The target is a Toprim domain-containing protein, and the chain considered here may be a single domain of it. Its site combines an exposed strand near the C-terminus, the loop leading into that strand, and neighbouring helices. The binder is a 76-residue miniprotein with one strand and three helices. All structures and binding effects described here are computed, and none has been measured.

Target sequence: MNILQQNIEFNKFLFDFINQLNSEYINGAIILVEGKKDTNALVSLGFIGKTIEYCNNNNLSKIELKTQVYDKIIILFDYDAEGRRLTRKVLLRLNKTSIIELKYRRNLSFMSNNSIKRIEELSNFNPYIVLTENFI

Starting binder sequence: RSYSIEIKDPERMINAYAQGGISEKGIDKIFDDVLELIRELGDEELLKEAEERFKELKEKLLERKKEYDELVRSNQ

Backbone model:
Amino acid sequence: MNILQQNIEFNKFLFDFINQLNSEYINGAIILVEGKKDTNALVSLGFIGKTIEYCNNNNLSKIELKTQVYDKIIILFDYDAEGRRLTRKVLLRLNKTSIIELKYRRNLSFMSNNSIKRIEELSNFNPYIVLTENFI
Amino acid sequence: RSYSIEIKDPERMINAYAQGGISEKGIDKIFDDVLELIRELGDEELLKEAEERFKELKEKLLERKKEYDELVRSNQ
Repeated sequence: MNILQQNIEFNKFLFDFINQLNSEYINGAIILVEGKKDTNALVSLGFIGKTIEYCNNNNLSKIELKTQVYDKIIILFDYDAEGRRLTRKVLLRLNKTSIIELKYRRNLSFMSNNSIKRIEELSNFNPYIVLTENFI
Repeated sequence: RSYSIEIKDPERMINAYAQGGISEKGIDKIFDDVLELIRELGDEELLKEAEERFKELKEKLLERKKEYDELVRSNQ
């Protein structure tokens, strides 16, 4: 599969991914990211909601307090060792009192063929304008 | 093989630009990247179509940014 075809498929996925995140936010979910660059990447792709940035809060007690008013927590930490550690840390602390959703994190990694290491890298993609191959 | 261009939910892109979620440089990069792909395909009709549609979209982006900036000033 050439680079053009790979980008087309991922950009189609990414458009739907942002639609799904916007729907989740409208329905009472909150997204947890590591920092502001991650938030900026999601907003650049058309995300209309808010995030909670782990780095600005720097402890689980503050995260727990801020997330308890939402129906669901979507974790979108980076895919490096630190991001995986933070994901486990939040899951262990908050899973008892909150619905934790990991499918968006898993789906993003799978659809990017594990090529994305940081959420901020999403700003390098374009979900807005899609060049579609017409098959007969 | 043939290709077509789809602008997915242009209002979302317009609002992201107007609210500062993506810069004008970022918008220009998106247009330029797509135009480059079309040039590699060699489809002159599609290139002309894309150039026209991106010009129109950019005009709407700039208008919405002005409207947004005016609303922010009038509320502050």

Each design modifies the working design, the best one so far. The first applies S2L/G20A/G26K to the starting binder, whose loop residue S2 hydrogen-bonds with target N134, while G20 and G26, in the first and second helices, make no lasting contact. Probably, these swaps leave the binder binding far more tightly in the model, and all are carried forward. L2 keeps only the backbone bond to N134, A20 rests against target V43 and S44, and K26 hydrogen-bonds to target S123 and N124. Replacing glycines may both steady the helices and extend the interface, though no single swap can be credited.

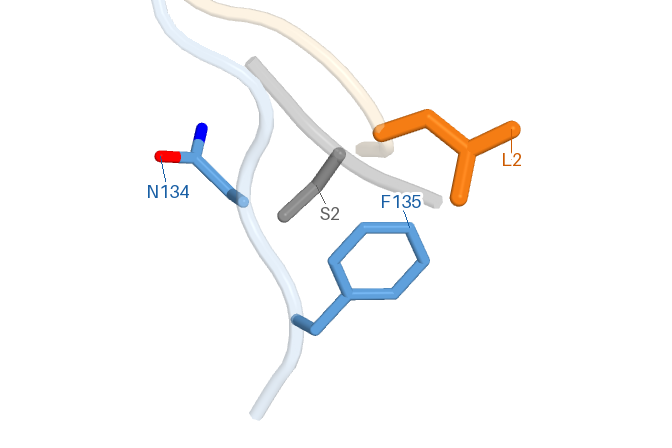
Binder swap S2L beside target N134 and F135, with the old side chain gray, the new one orange and the target residues blue. Here and below, any dashes link polar atoms that lie close in one sampled model; only those that persist from model to model count as bonds in the text.

E6D shortens a binder strand residue whose backbone pairs with target V130. Our model suggests that the swap greatly hinders recognition of the target. The binder can no longer be placed reliably. A backbone contact does not explain this, although aspartate's low preference for strands may contribute.

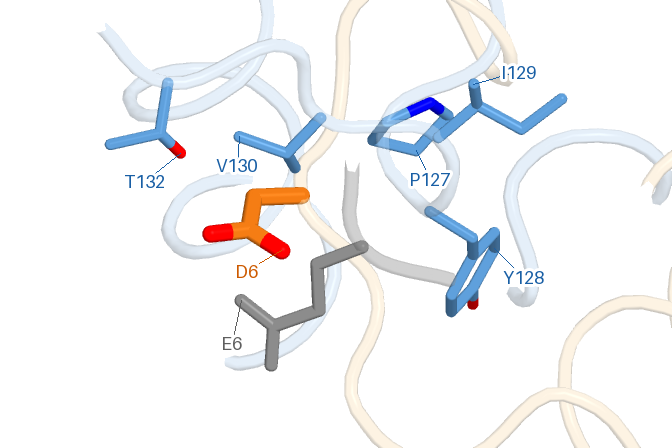
E6D laid onto the earlier pose, near target Y128, I129, V130 and T132.

A20S adds a hydroxyl to the binder alanine lying against target V43 and S44. In this model, the swap appears to leave the binder worse at binding. The pose shifts, S20 hydrogen-bonds to target Y128, and binder Y3, M13 and I22 lose their respective contacts with target L131, N126 and S44. A small nonpolar group seems to seat this helix better than one that needs a polar partner.

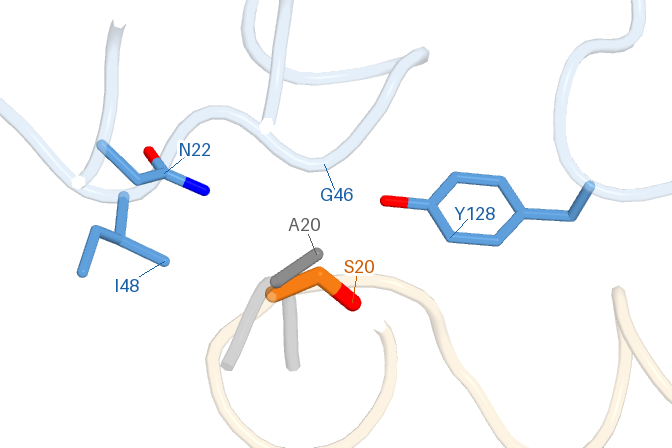
A20S, with the old binder laid onto the new pose, near target N22, G46, I48 and Y128.

I22S replaces a binder loop residue that leans on target S44. Predicted affinity after the swap stands far below that of the working design. No dependable arrangement of the complex emerges. Isoleucine's nonpolar bulk may support the turn between the binder's helices as well as covering S44, and serine offers little for either role.

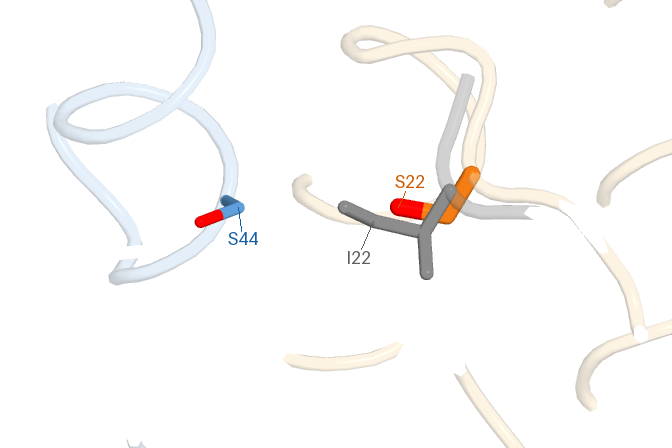
I22S laid onto the earlier pose, beside target S44.

S4Q/I30N alters binder S4, which pairs with the backbone of target T132 and hydrogen-bonds to N134, and I30, which grazes target S123, N124 and N126 from the second helix. The binder carrying these swaps is predicted to underperform the working design by a wide margin. Its placement is uncertain, and this design alone cannot separate the strand change from the helix change.

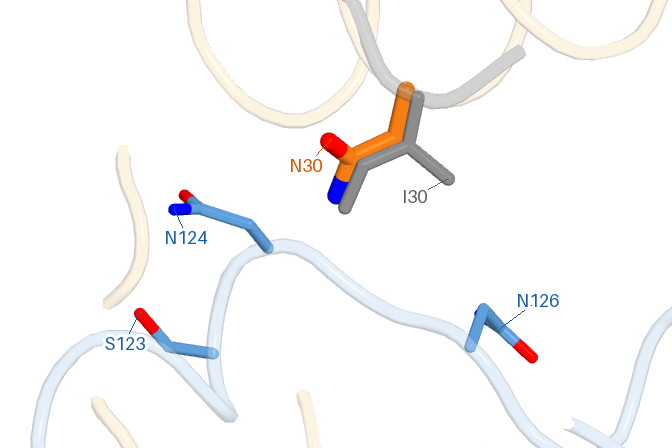
I30N laid onto the earlier pose, near target S123, N124 and N126.

A20R/K26Y revisits the binder alanine against target V43 and S44 and the lysine bonded to target S123 and N124. The pair probably leaves the modelled binder holding the target much less tightly. There is no trustworthy pose to inspect. Arginine may be too long for the space alanine occupies, and tyrosine may not reproduce the bonds of a flexible lysine.

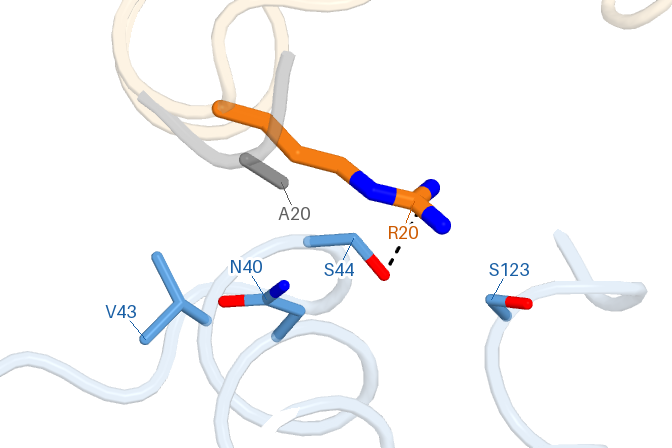
A20R near target N40, V43, S44 and S123.

R1E/A16I/A20F reverses the charge of binder R1, which brushes target N134, and enlarges A16, against target S44, and A20, against V43 and S44. Our model suggests that the combination severely impairs recognition. The bound geometry is unresolved. Crowding where the first helix approaches the target is a plausible cause, but the charge reversal could also matter.

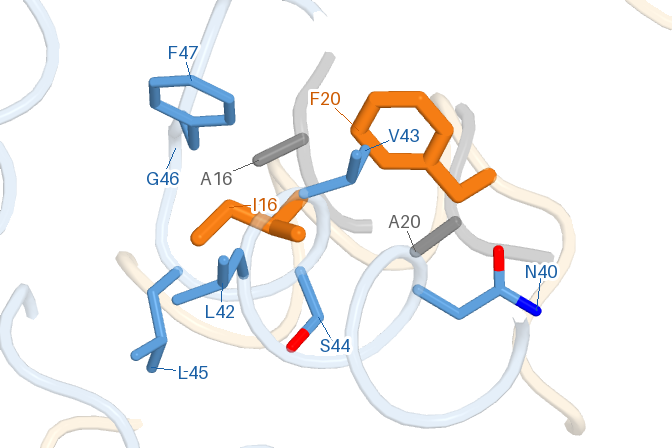
A20F and A16I laid onto the earlier pose, near target N40, V43, S44 and G46.

I5Q/K8G changes binder I5, which lies against target I129, and K8, just beyond the strand, which contacts target F15, Y128 and V130 and bonds to the backbone of Y128. In this model, the swaps appear to make the binder far worse at binding. It finds no well-defined position. Glutamine may spoil a nonpolar contact, while glycine may loosen the end of the paired strand.

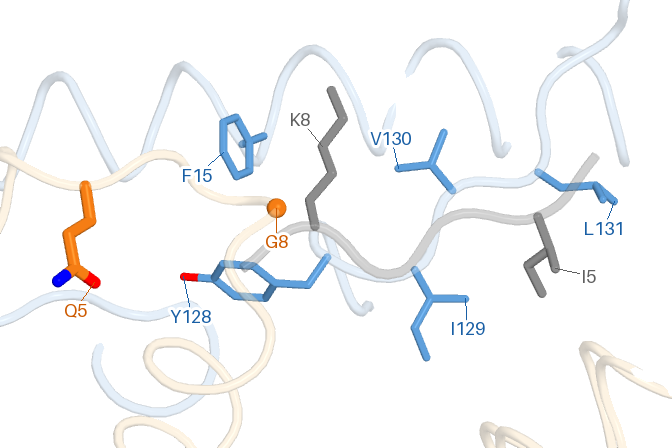
K8G and I5Q laid onto the earlier pose, near target F15, Y128, I129 and V130.

Y17L replaces a tyrosine in the binder's first helix that touches target S44 and hydrogen-bonds to N126. Computed affinity stands about level with that of the working design, which is kept. Leucine still meets S44 but loses the hydrogen bond, while binder I30 gains contact with N126 and I22 loses it with S44. The tyrosine's bond therefore seems dispensable, or its loss is offset by the repacking.

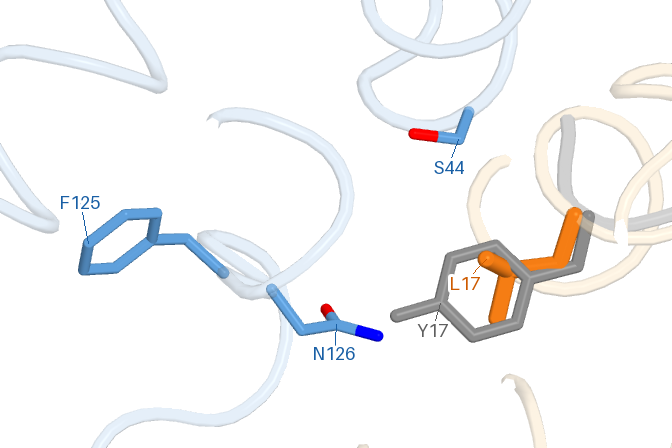
Y17L beside target S44, F125 and N126.

E6K/Y17L/L46I combines that same tyrosine swap with changes to binder E6, paired with target V130, and L46, which skims target L131 from the third helix. This binder is expected to underperform the working design. K6 retains the backbone bond, L17 meets S44 without bonding to N126, and I46 remains peripheral. Since Y17L alone changes little, the charge reversal or L46I may be responsible, but the contacts do not show how.

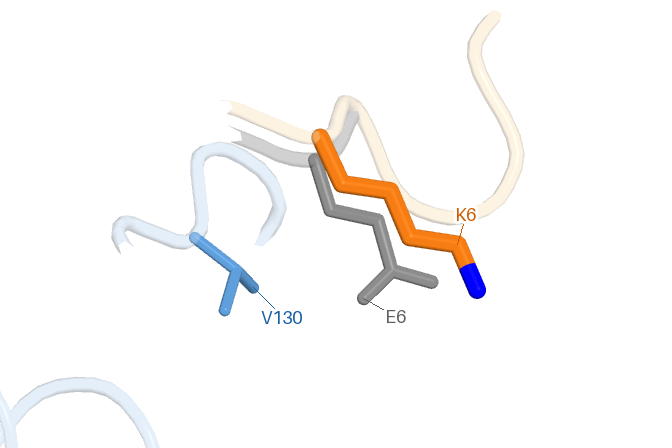
E6K beside target V130.

Q19Y/L37Q/L41F alters binder Q19, in marginal contact with target V43, and two second-helix leucines that rest on target L4. The prediction is that these swaps probably leave the binder binding far less tightly. No convincing complex results. Making one leucine polar and the other bulkier may disrupt the nonpolar patch at L4, although the tyrosine could equally be at fault.

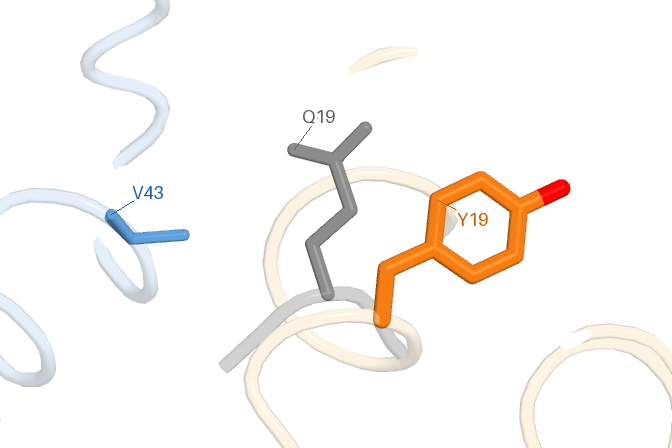
Q19Y laid onto the earlier pose, beside target V43.

Q19F changes only that first-helix glutamine at the edge of target V43. Our model suggests that this swap strongly hinders recognition. The binder's position again becomes uncertain, which so light an original contact does not explain. Both aromatic replacements accompany large losses, so the position may need a flexible, polar side chain.

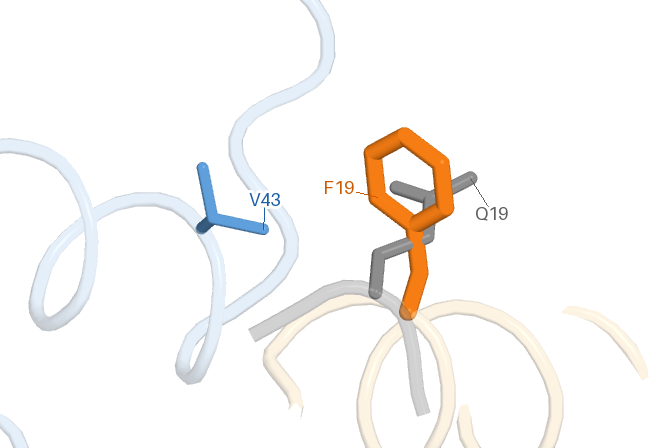
Q19F laid onto the earlier pose, beside target V43.

E6F/K26T replaces the binder glutamate paired with target V130 and the lysine that reaches target S123 and N124. In this model, the binder appears much worse at binding after these swaps. Its contacts cannot be assigned with confidence. Threonine may be too short to stand in for lysine. Every design that replaces E6 also fares worse, hinting that glutamate contributes something beyond its backbone bond.

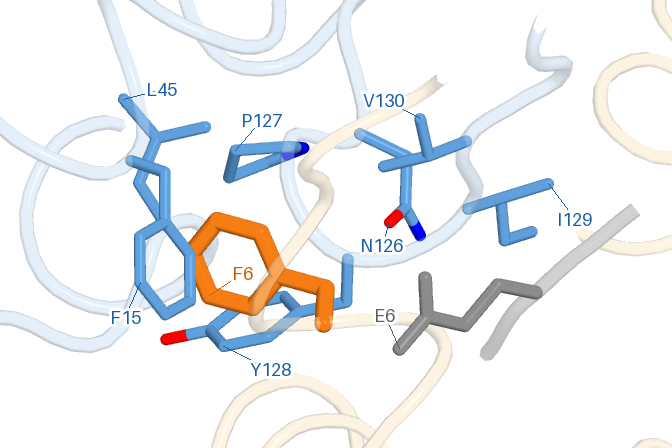
E6F laid onto the earlier pose, near target F15, L45, Y128 and V130.

I30N, now on its own, replaces the binder isoleucine that lightly touches target S123, N124 and N126. Predicted affinity stands above that of the working design, and the swap is carried forward. N30 hydrogen-bonds to the backbone of S123 and nestles against N124, while binder L37 gains contact with target N7. An amide likely suits this polar patch better than a hydrocarbon does. The earlier loss with S4Q/I30N thus points to S4Q, alone or in combination.

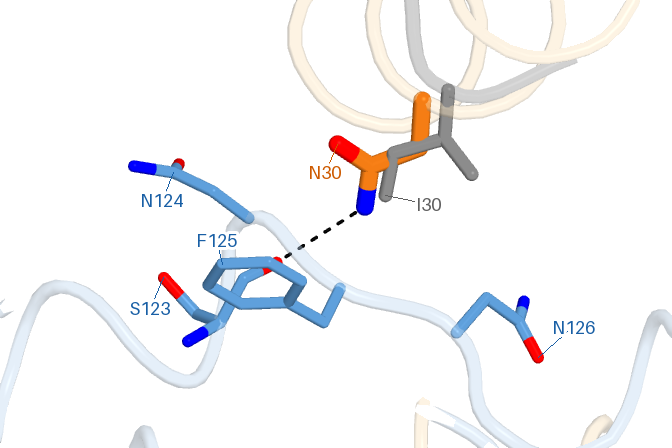
I30N near target S123, N124, F125 and N126.

L2S/K8V restores serine where the binder's backbone bonds to target N134, and replaces the lysine that contacts target F15, Y128 and V130. The binder carrying both swaps is predicted to outperform the working design, and takes its place. Both positions keep their backbone bonds, and the packing of V8 narrows to V130. Binder R1 gains a salt bridge with target E133, and binder I5 reaches target L131. Valine's preference for an extended backbone may improve the strand pairing, but its effect cannot be separated from that of serine.

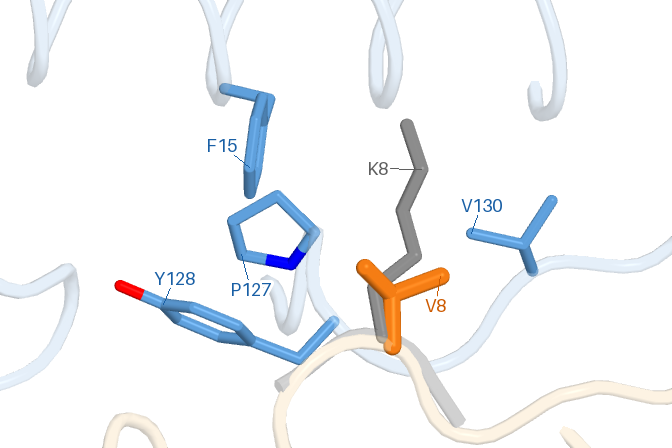
K8V near target F15, P127, Y128 and V130.

S2N/A16D/Y17H changes binder S2, bonded to the backbone of target N134, together with A16 and Y17, which both meet target S44, with Y17 also bonding to N126. In the model, these swaps probably leave the binder binding far less tightly. N2 keeps the backbone bond, D16 stays against S44 and bonds to target Y128, and H17 only grazes S44 and N126. Some contacts form elsewhere, but binder R1 loses its salt bridge and I5 its contact with target L131. The cost of partly burying a charge at position 16 may outweigh the new bonds, though that swap is not tested alone.

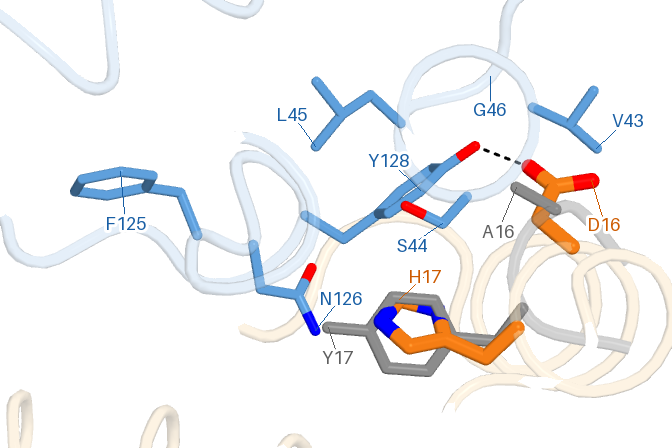
A16D and Y17H near target S44, G46, N126 and Y128.

The best design overall is the one produced by L2S/K8V. It differs from the start by K8V/G20A/G26K/I30N, has a confidently modelled interface, and is predicted to bind far better.

Final binder sequence: RSYSIEIVDPERMINAYAQAGISEKKIDKNFDDVLELIRELGDEELLKEAEERFKELKEKLLERKKEYDELVRSNQ

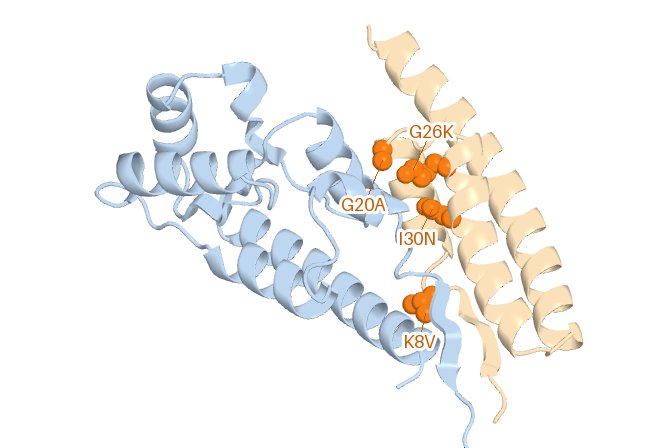
The whole final complex, with the target pale blue, the binder pale orange and the side chains that differ from the start as orange spheres.

Against this target, the predictions favor a binder whose positions 2, 4, 6 and 8 pair through the backbone with target N134, T132, V130 and Y128. The best combination has serines at 2 and 4, glutamate at 6 and valine at 8, with R1 meeting target E133. Nonpolar binder residues I5, F31, V34, I38 and F54 cover target I129 and L131, while L37 and L41 cover target L4. Around target V43 and S44, the predictions favor small alanines at binder positions 16 and 20 and a hydrophobic isoleucine at 22, with either tyrosine or leucine at 17. Toward target S123 and N124, they favor hydrogen-bonding side chains, namely lysine at 26 and asparagine at 30.

The clearest predicted liabilities, each seen in isolation, are aspartate at binder position 6, phenylalanine at 19 and serine at 20 or 22. With less certainty, because the swaps come in groups, the predictions also favor avoiding bulk or charge at 16 and 20, glutamine at 4, glycine at 8 and polar replacements for I5 or L37.